Side-chain replacements in a minibinder against 3-dehydroquinate dehydratase

The target is 3-dehydroquinate dehydratase: MAANILVIHGPNLNLLGRREPAVYGQTTLEDINRNLTVKAQAAPVALSIFQSNAEHELIDRVQGAMSDGTDFIIINPAALTHTSIALRDALAATSLPFVEIHLSNVYARESFRRTSYFSDIAVGVISGLGAAGYELALQFALTR

The starting binder is: SKILEYEFEGYILEIEVDDNNNILEIILYHDEDQDPDDVAVMIWKDDDGNIEVYIAYDGEIYELQ

Modelled complex:
């Protein structure tokens, strides 16, 4: 059961609600983070949230979880899902359990989107639930 | 490696795993050309390393197998 959760949002997720709403929905990243914060306060659980378009900043933040009391990670790696061995290795180095999230059903899209550098070391994968996927990941972390 | 196969309302979900149930590949399709984007997938590993699979369909969540 997690007590200190880190939420990581990968590149371009700061554009949610503005970019391709037919694919990603109209919910903004601010909406997602607000809903998670409300649910974490009600639990209660400590919640930290971080977004970056820079791979090295995501890597550094994940490494920081090795020493700041984080015990569970929720991550939407965005396009880095298919490209970033470096971010995968950072997550592996923490030895922390994490859930991988995709807003759309990436397994039904282009063939290069079916493969993830993260799924083989994740404790869960959620794909295709839009913003609700984050809330389910939080519920999973709180009950495991 | 092995392939875990799940069927639900004509959707077919194939999960390739290694000997430790680490997820190597996920493929979702439908027998009758329905759009696989109409469903969502949730896959969890329990504390024993076993795979639990859920599909969200028509506003409901179903555990497979």
């Amino acid at each position: 059961m997690a007590a200190n959760i880190l939420v990581i949002h990968g590149p371009n997720l700061n554009l949610l609600g503005r970019r391709e709403p037919a694919v990603y929905g109209q919910t903004t990243l601010e909406d997602i983070n607000r809903n998670l914060t409300v649910k974490a306060q009600a639990a209660p659980v400590a919640l930290s949230i971080f977004q970056s378009n820079a791979e090295h900043e995501l890597i550094d933040r994940v490494q920081g979880a090795m020493s700041d009391g984080t015990d569970f990670i929720i991550i939407n790696p965005a396009a880095l899902t298919h490209t970033s061995i470096a971010l995968r290795d950072a997550l592996a180095a923490t030895s922390l359990p994490f859930v991988e999230i995709h807003l759309s059903n990436v397994y039904a899209r282009e063939s290069f989107r079916r493969t993830s550098y993260f799924s083989d070391i994740a404790v869960g994968v959620i794909s295709g639930l839009g913003a609700a996927g984050y809330e389910l990941a939080l519920q999973f972390a709180l009950t495991r | 490696s092995k392939i875990l196969e799940y069927e639900f309302e004509g959707y077919i979900l194939e999960i390739e795993v290694d000997d430790n149930n680490n997820i190597l590949e996920i493929i979702l399709y439908h027998d009758e050309d329905q759009d696989p984007d109409d469903v969502a997938v949730m896959i969890w590993k329990d504390d024993d390393g076993n795979i639990e699979v859920y599909i969200a369909y028509d506003g409901e969540i179903y555990e497979l197998q």

All structures and binding outcomes described here are computed predictions, and none comes from an experiment.

Trial 1. Making I23→N/L28→F in the starting binder, the first parent, brings a large predicted loss. In the parent, loop residue I23 rests against target S119 and shares a backbone hydrogen bond with target D120, while strand 3 residue L28 only grazes target N105 and Y107. The variant cannot be placed reliably on the target. Either the polar asparagine or the bulkier phenylalanine could be responsible, and neither is kept.

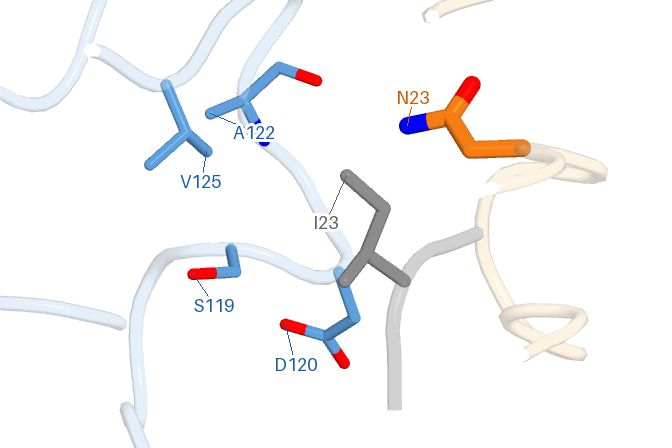
I23→N near target S119 and D120, with the variant laid onto the parent's pose and the old side chain in gray, the new in orange and target residues in blue. Each close-up shows one of several predicted models, with close polar atoms joined by dashes; only those that persist from model to model count as bonds in the text.

Trial 2. With H30→F, the modelled interaction gets stronger. The histidine in this binder loop has no lasting contact with the target, whereas phenylalanine lies against target A108. Nearby, binder L28 now settles against target Y107. A nonpolar ring probably suits the alanine's methyl group better than the polar imidazole does. This variant becomes the parent.

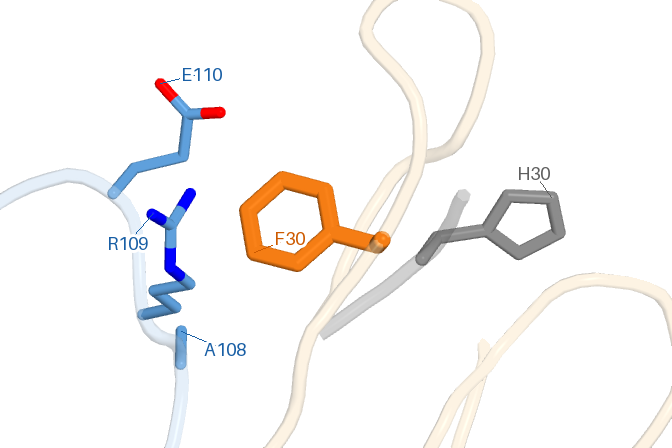
H30→F beside target A108, R109 and E110.

Trial 3. F30→G/K45→A underperforms badly in silico. Glycine removes the ring that covers target A108, and alanine shortens a strand 4 side chain that lies along target V123. Alanine could in principle keep the backbone hydrogen bond to that valine, but no dependable binding mode emerges. Lost packing at either site may be the cause, and the parent stays.

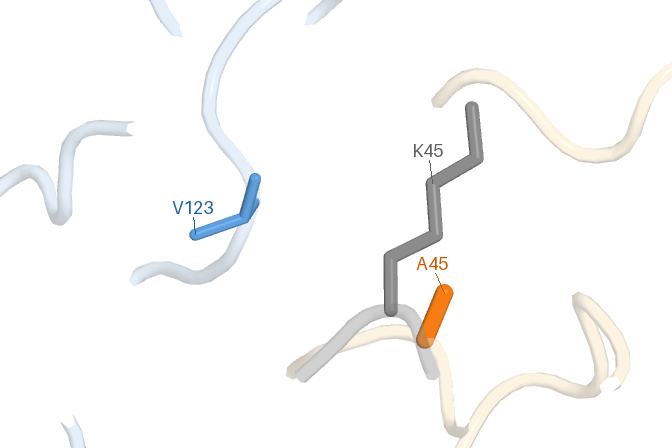
K45→A next to target V123.

Trial 4. Computed binding goes up with W44→F. On binder strand 4, tryptophan spreads over target V99, G124, I126, L136 and F140, while phenylalanine keeps only I126, L136 and F140. The smaller ring, which has no polar NH, may fit this hydrophobic patch more comfortably, so touching more residues is not necessarily an advantage. F44 is carried forward along with F30.

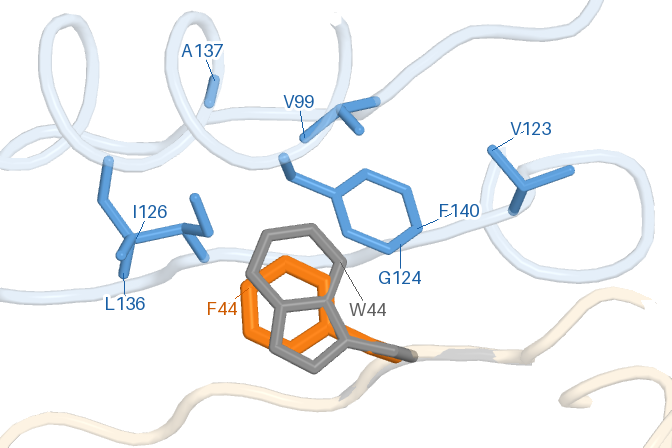
W44→F among target V99, G124, I126, L136 and F140.

Trial 5. I26→W leaves predicted binding about level. This strand 3 position trades a contact with target Y107 for one with target S127. Binder L28 meanwhile gains target N105, but gives up its packing with target Y107 and A108 and its backbone hydrogen bond to the tyrosine. The large ring seems to redistribute contacts without net benefit, and the parent retains I26.

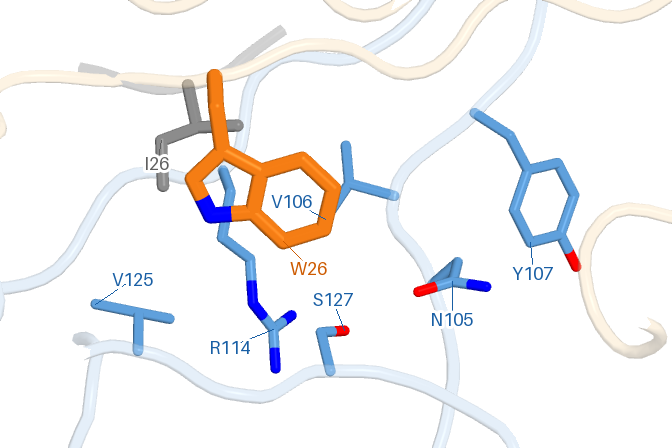
I26→W with target N105, Y107 and S127.

Trial 6. The pair F30→L/F44→W ranks lower than the parent. Leucine hardly reaches target A108, and tryptophan regains target V99 and G124 while losing L136. Trial 4 already favors phenylalanine at binder position 44, so that reversal probably contributes, and any added cost of leucine is uncertain. Both phenylalanines stay.

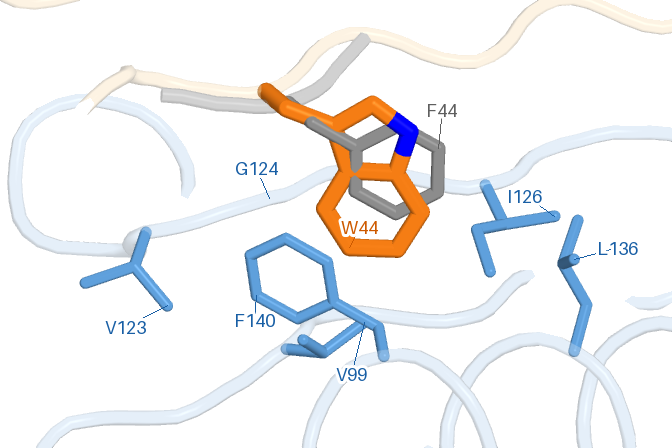
F44→W against target V99, G124, I126, L136 and F140.

Trial 7. For A40→S/M42→E, computed binding drops sharply. Both positions lie on binder strand 4, where A40 sits against target G128 and L129, and M42 meets target I126, L129 and L136. The variant has no trustworthy placement and is dropped. Burying a hydroxyl and a charge on such a nonpolar surface is likely to be costly, though their effects cannot be separated.

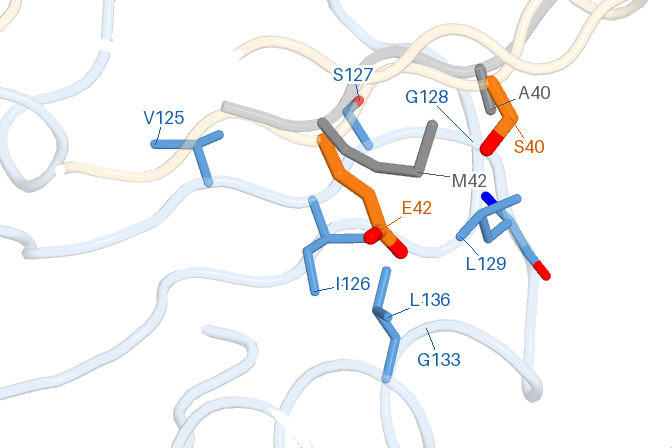
A40→S/M42→E near target I126, G128, L129 and L136, with the variant laid onto the parent's pose.

Trial 8. A40→H makes the modelled interaction weaker. The binder adopts a different pose, in which histidine touches target I121, A122 and V123 and hydrogen-bonds to the backbone of A122. The ring may be too large for the alanine's place beside target G128 and L129. The new contacts belong to a less favorable arrangement, and the parent is unchanged.

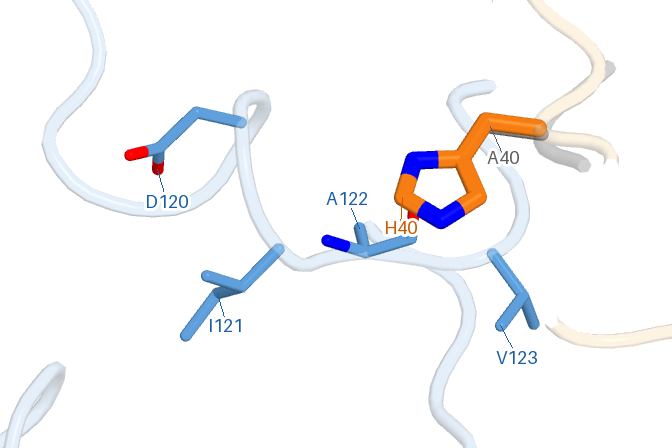
A40→H by target I121, A122 and V123, with the parent laid onto the new pose.

Trial 9. E25→R makes little difference in silico. Neither glutamate nor arginine at this strand 3 position holds a persistent contact with the target, which probably explains why even a charge reversal is tolerated. The replacement is not adopted.

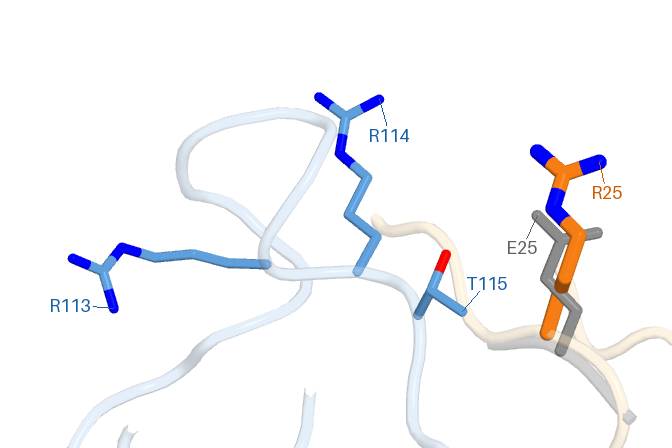
E25→R shown with target R113, R114 and T115.

Trial 10. A40→D produces a steep predicted loss. Where binder A40 fits against target G128 and L129, the aspartate variant yields no convincing complex. A carboxylate here would presumably have to shed its water with no positive partner to compensate. Alanine remains.

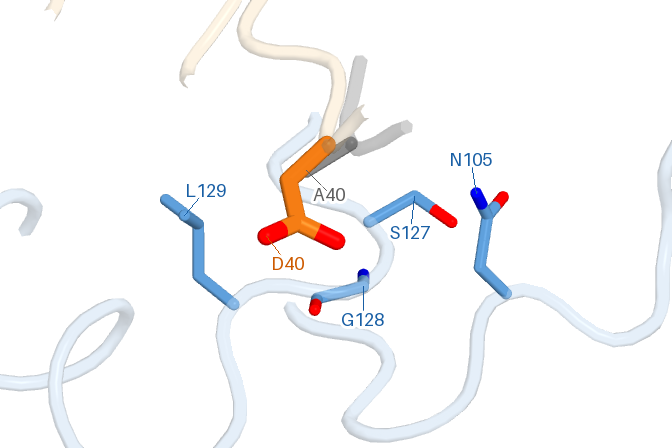
A40→D with target N105, S127, G128 and L129.

Trial 11. With L28→D/V41→R, computed binding goes down. Aspartate hydrogen-bonds to target N105, but loses the leucine's packing with target Y107 and A108 and its backbone bond to Y107. On strand 4, arginine keeps the backbone bond to target S127, adds hydrogen bonds to target N105 and S127, and leans on Y107. Elsewhere, binder V39, F44 and K45 lose, respectively, a hydrogen bond to target N105 and packing with target L136 and V123. The new polar bonds apparently do not repay these losses, and the pair is discarded.

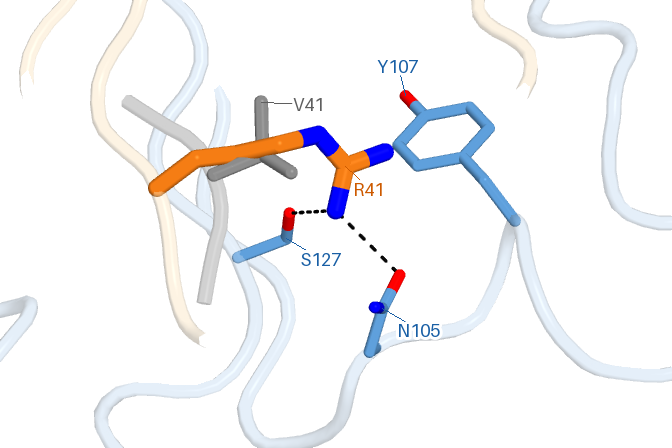
V41→R beside target N105, Y107 and S127.

Trial 12. P36→D/F44→W ranks far lower than the parent, which stays in place. Aspartate still touches target A108 from its binder loop, and tryptophan again exchanges target L136 for V99 and G124. The drop exceeds what undoing trial 4 would suggest, so the aspartate probably adds a cost. Its contacts do not show why, although proline's rigidity may help shape the loop.

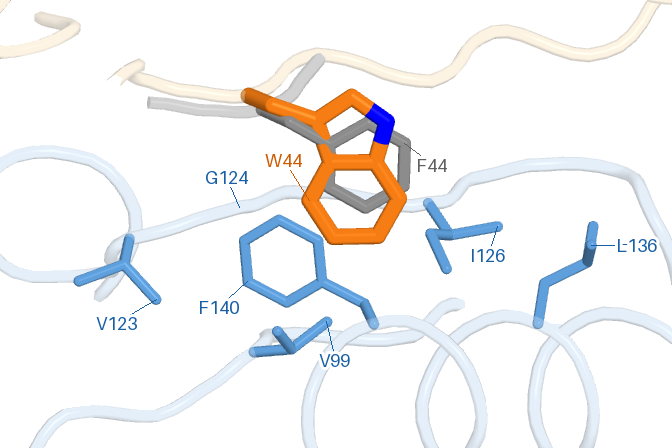
F44→W amid target V99, I126, L136 and F140.

Trial 13. The modelled interaction gets much weaker with I43→Q/K45→Y. These strand 4 positions keep their backbone bonds to target V125 and V123. Glutamine adds packing with target V125 and a hydrogen bond to target Y107, and the new tyrosine's backbone bonds to target R144. Binder E25 gains a salt bridge to target R114, and binder D37 a hydrogen bond to the backbone of target N105. However, binder N22 and I23 let go of target S119 and D120. Losing that loop attachment may outweigh all the additions, and neither replacement is kept.

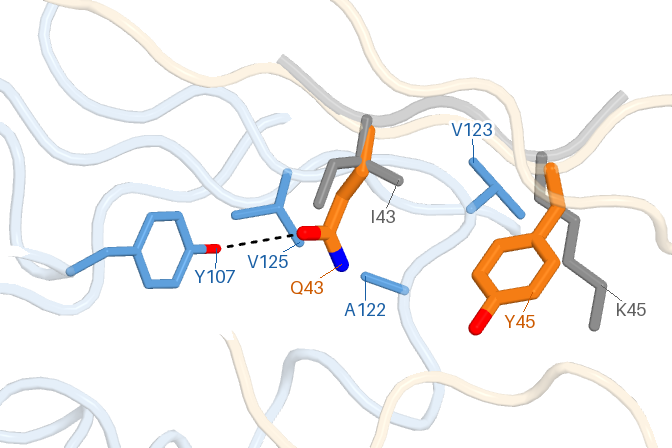
I43→Q/K45→Y with target Y107, V123 and V125.

Trial 14. P36→Y underperforms in silico by a wide margin. Tyrosine keeps the contact with target A108, reaches target R109 and makes a backbone hydrogen bond to target N105. Yet binder L28, F44 and K45 lose their packing with target Y107, L136 and V123, respectively. As in trial 12, removing proline may alter a loop that helps seat the rest of the binder. P36 is retained.

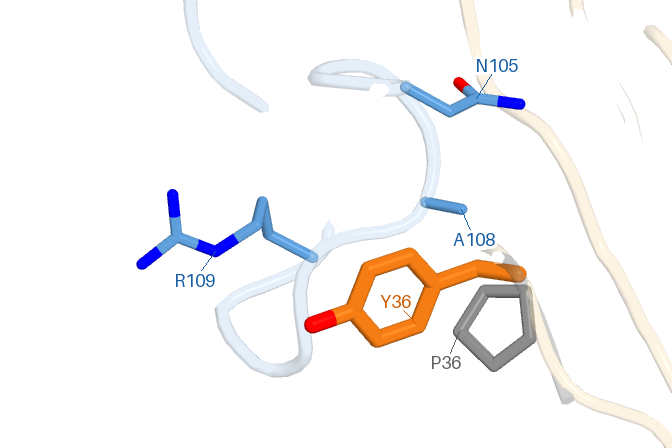
P36→Y near target N105, A108 and R109.

Trial 15. V41→I/D47→G gives a predicted gain. Isoleucine preserves the backbone bond to target S127 and, being one carbon larger, reaches the ring of target Y107. Glycine removes a binder loop's salt bridge to target R144, and binder L28 slips off target A108. The added nonpolar contact is a plausible source of the gain, but a more flexible loop could also help. Both replacements enter the parent.

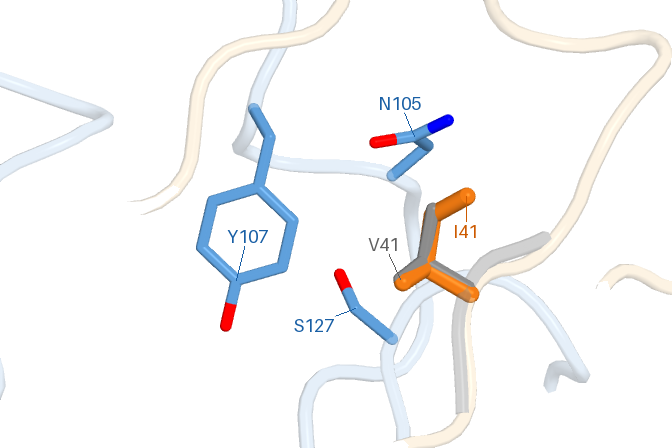
V41→I alongside target N105, Y107 and S127.

Trial 16. Computed binding falls a long way with A40→M. Methionine keeps target G128 and L129 and extends to I126, A132 and L136. Although binder F44 picks up target G124, binder I41, M42 and F44 lose target Y107, L129 and L136, respectively. The long side chain appears to compete with its neighbors for the same surface, suggesting that size matters here as well as polarity. The parent stands.

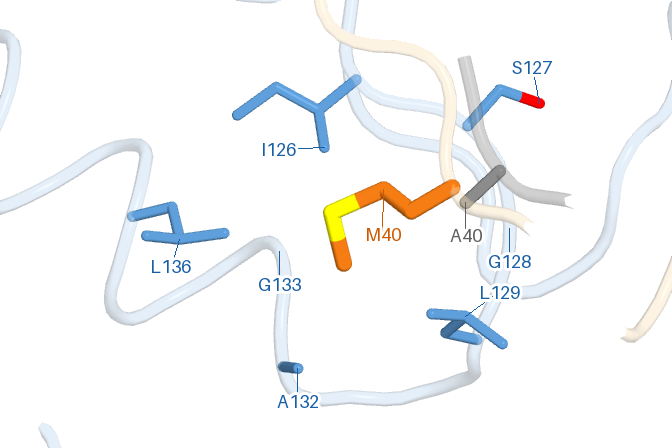
A40→M among target I126, G128, L129, A132 and L136.

The best design comes from trial 15, carries H30→F/V41→I/W44→F/D47→G, and ranks far higher than the start, with a confidently predicted interface. Its sequence is: SKILEYEFEGYILEIEVDDNNNILEIILYFDEDQDPDDVAIMIFKDGDGNIEVYIAYDGEIYELQ

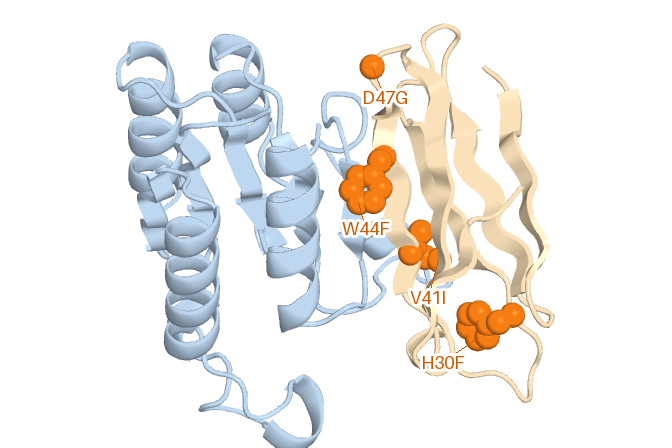
The final complex, with the target in pale blue, the binder in pale orange and the side chains that differ from the start as orange spheres.

The predictions favor a binder that pairs a strand with the target's backbone, through hydrogen bonds from binder I41, I43 and K45 to target S127, V125 and V123. Nonpolar side chains of the proper size complete this pairing. Binder position 40 does best as a small alanine against target G128 and L129, while binder M42 and F44 cover the patch formed by target I126, L129, L136 and F140. Phenylalanine is preferred to tryptophan at 44.

Beside that strand, the favored design surrounds target Y107 with the aliphatic binder residues I26, L28 and I41, and meets target A108 with an aromatic ring at 30 and proline at 36. It also keeps binder N22 and I23 against the target's S119–D120 loop. The predictions argue against bulk or charge at 40 and against replacing P36. Less certainly, because they are tried only in pairs, polar replacements at 23, 28, 42 and 43 are also disfavored. New hydrogen bonds and salt bridges are best judged by what they displace, since variants that add them can still rank well below the parent.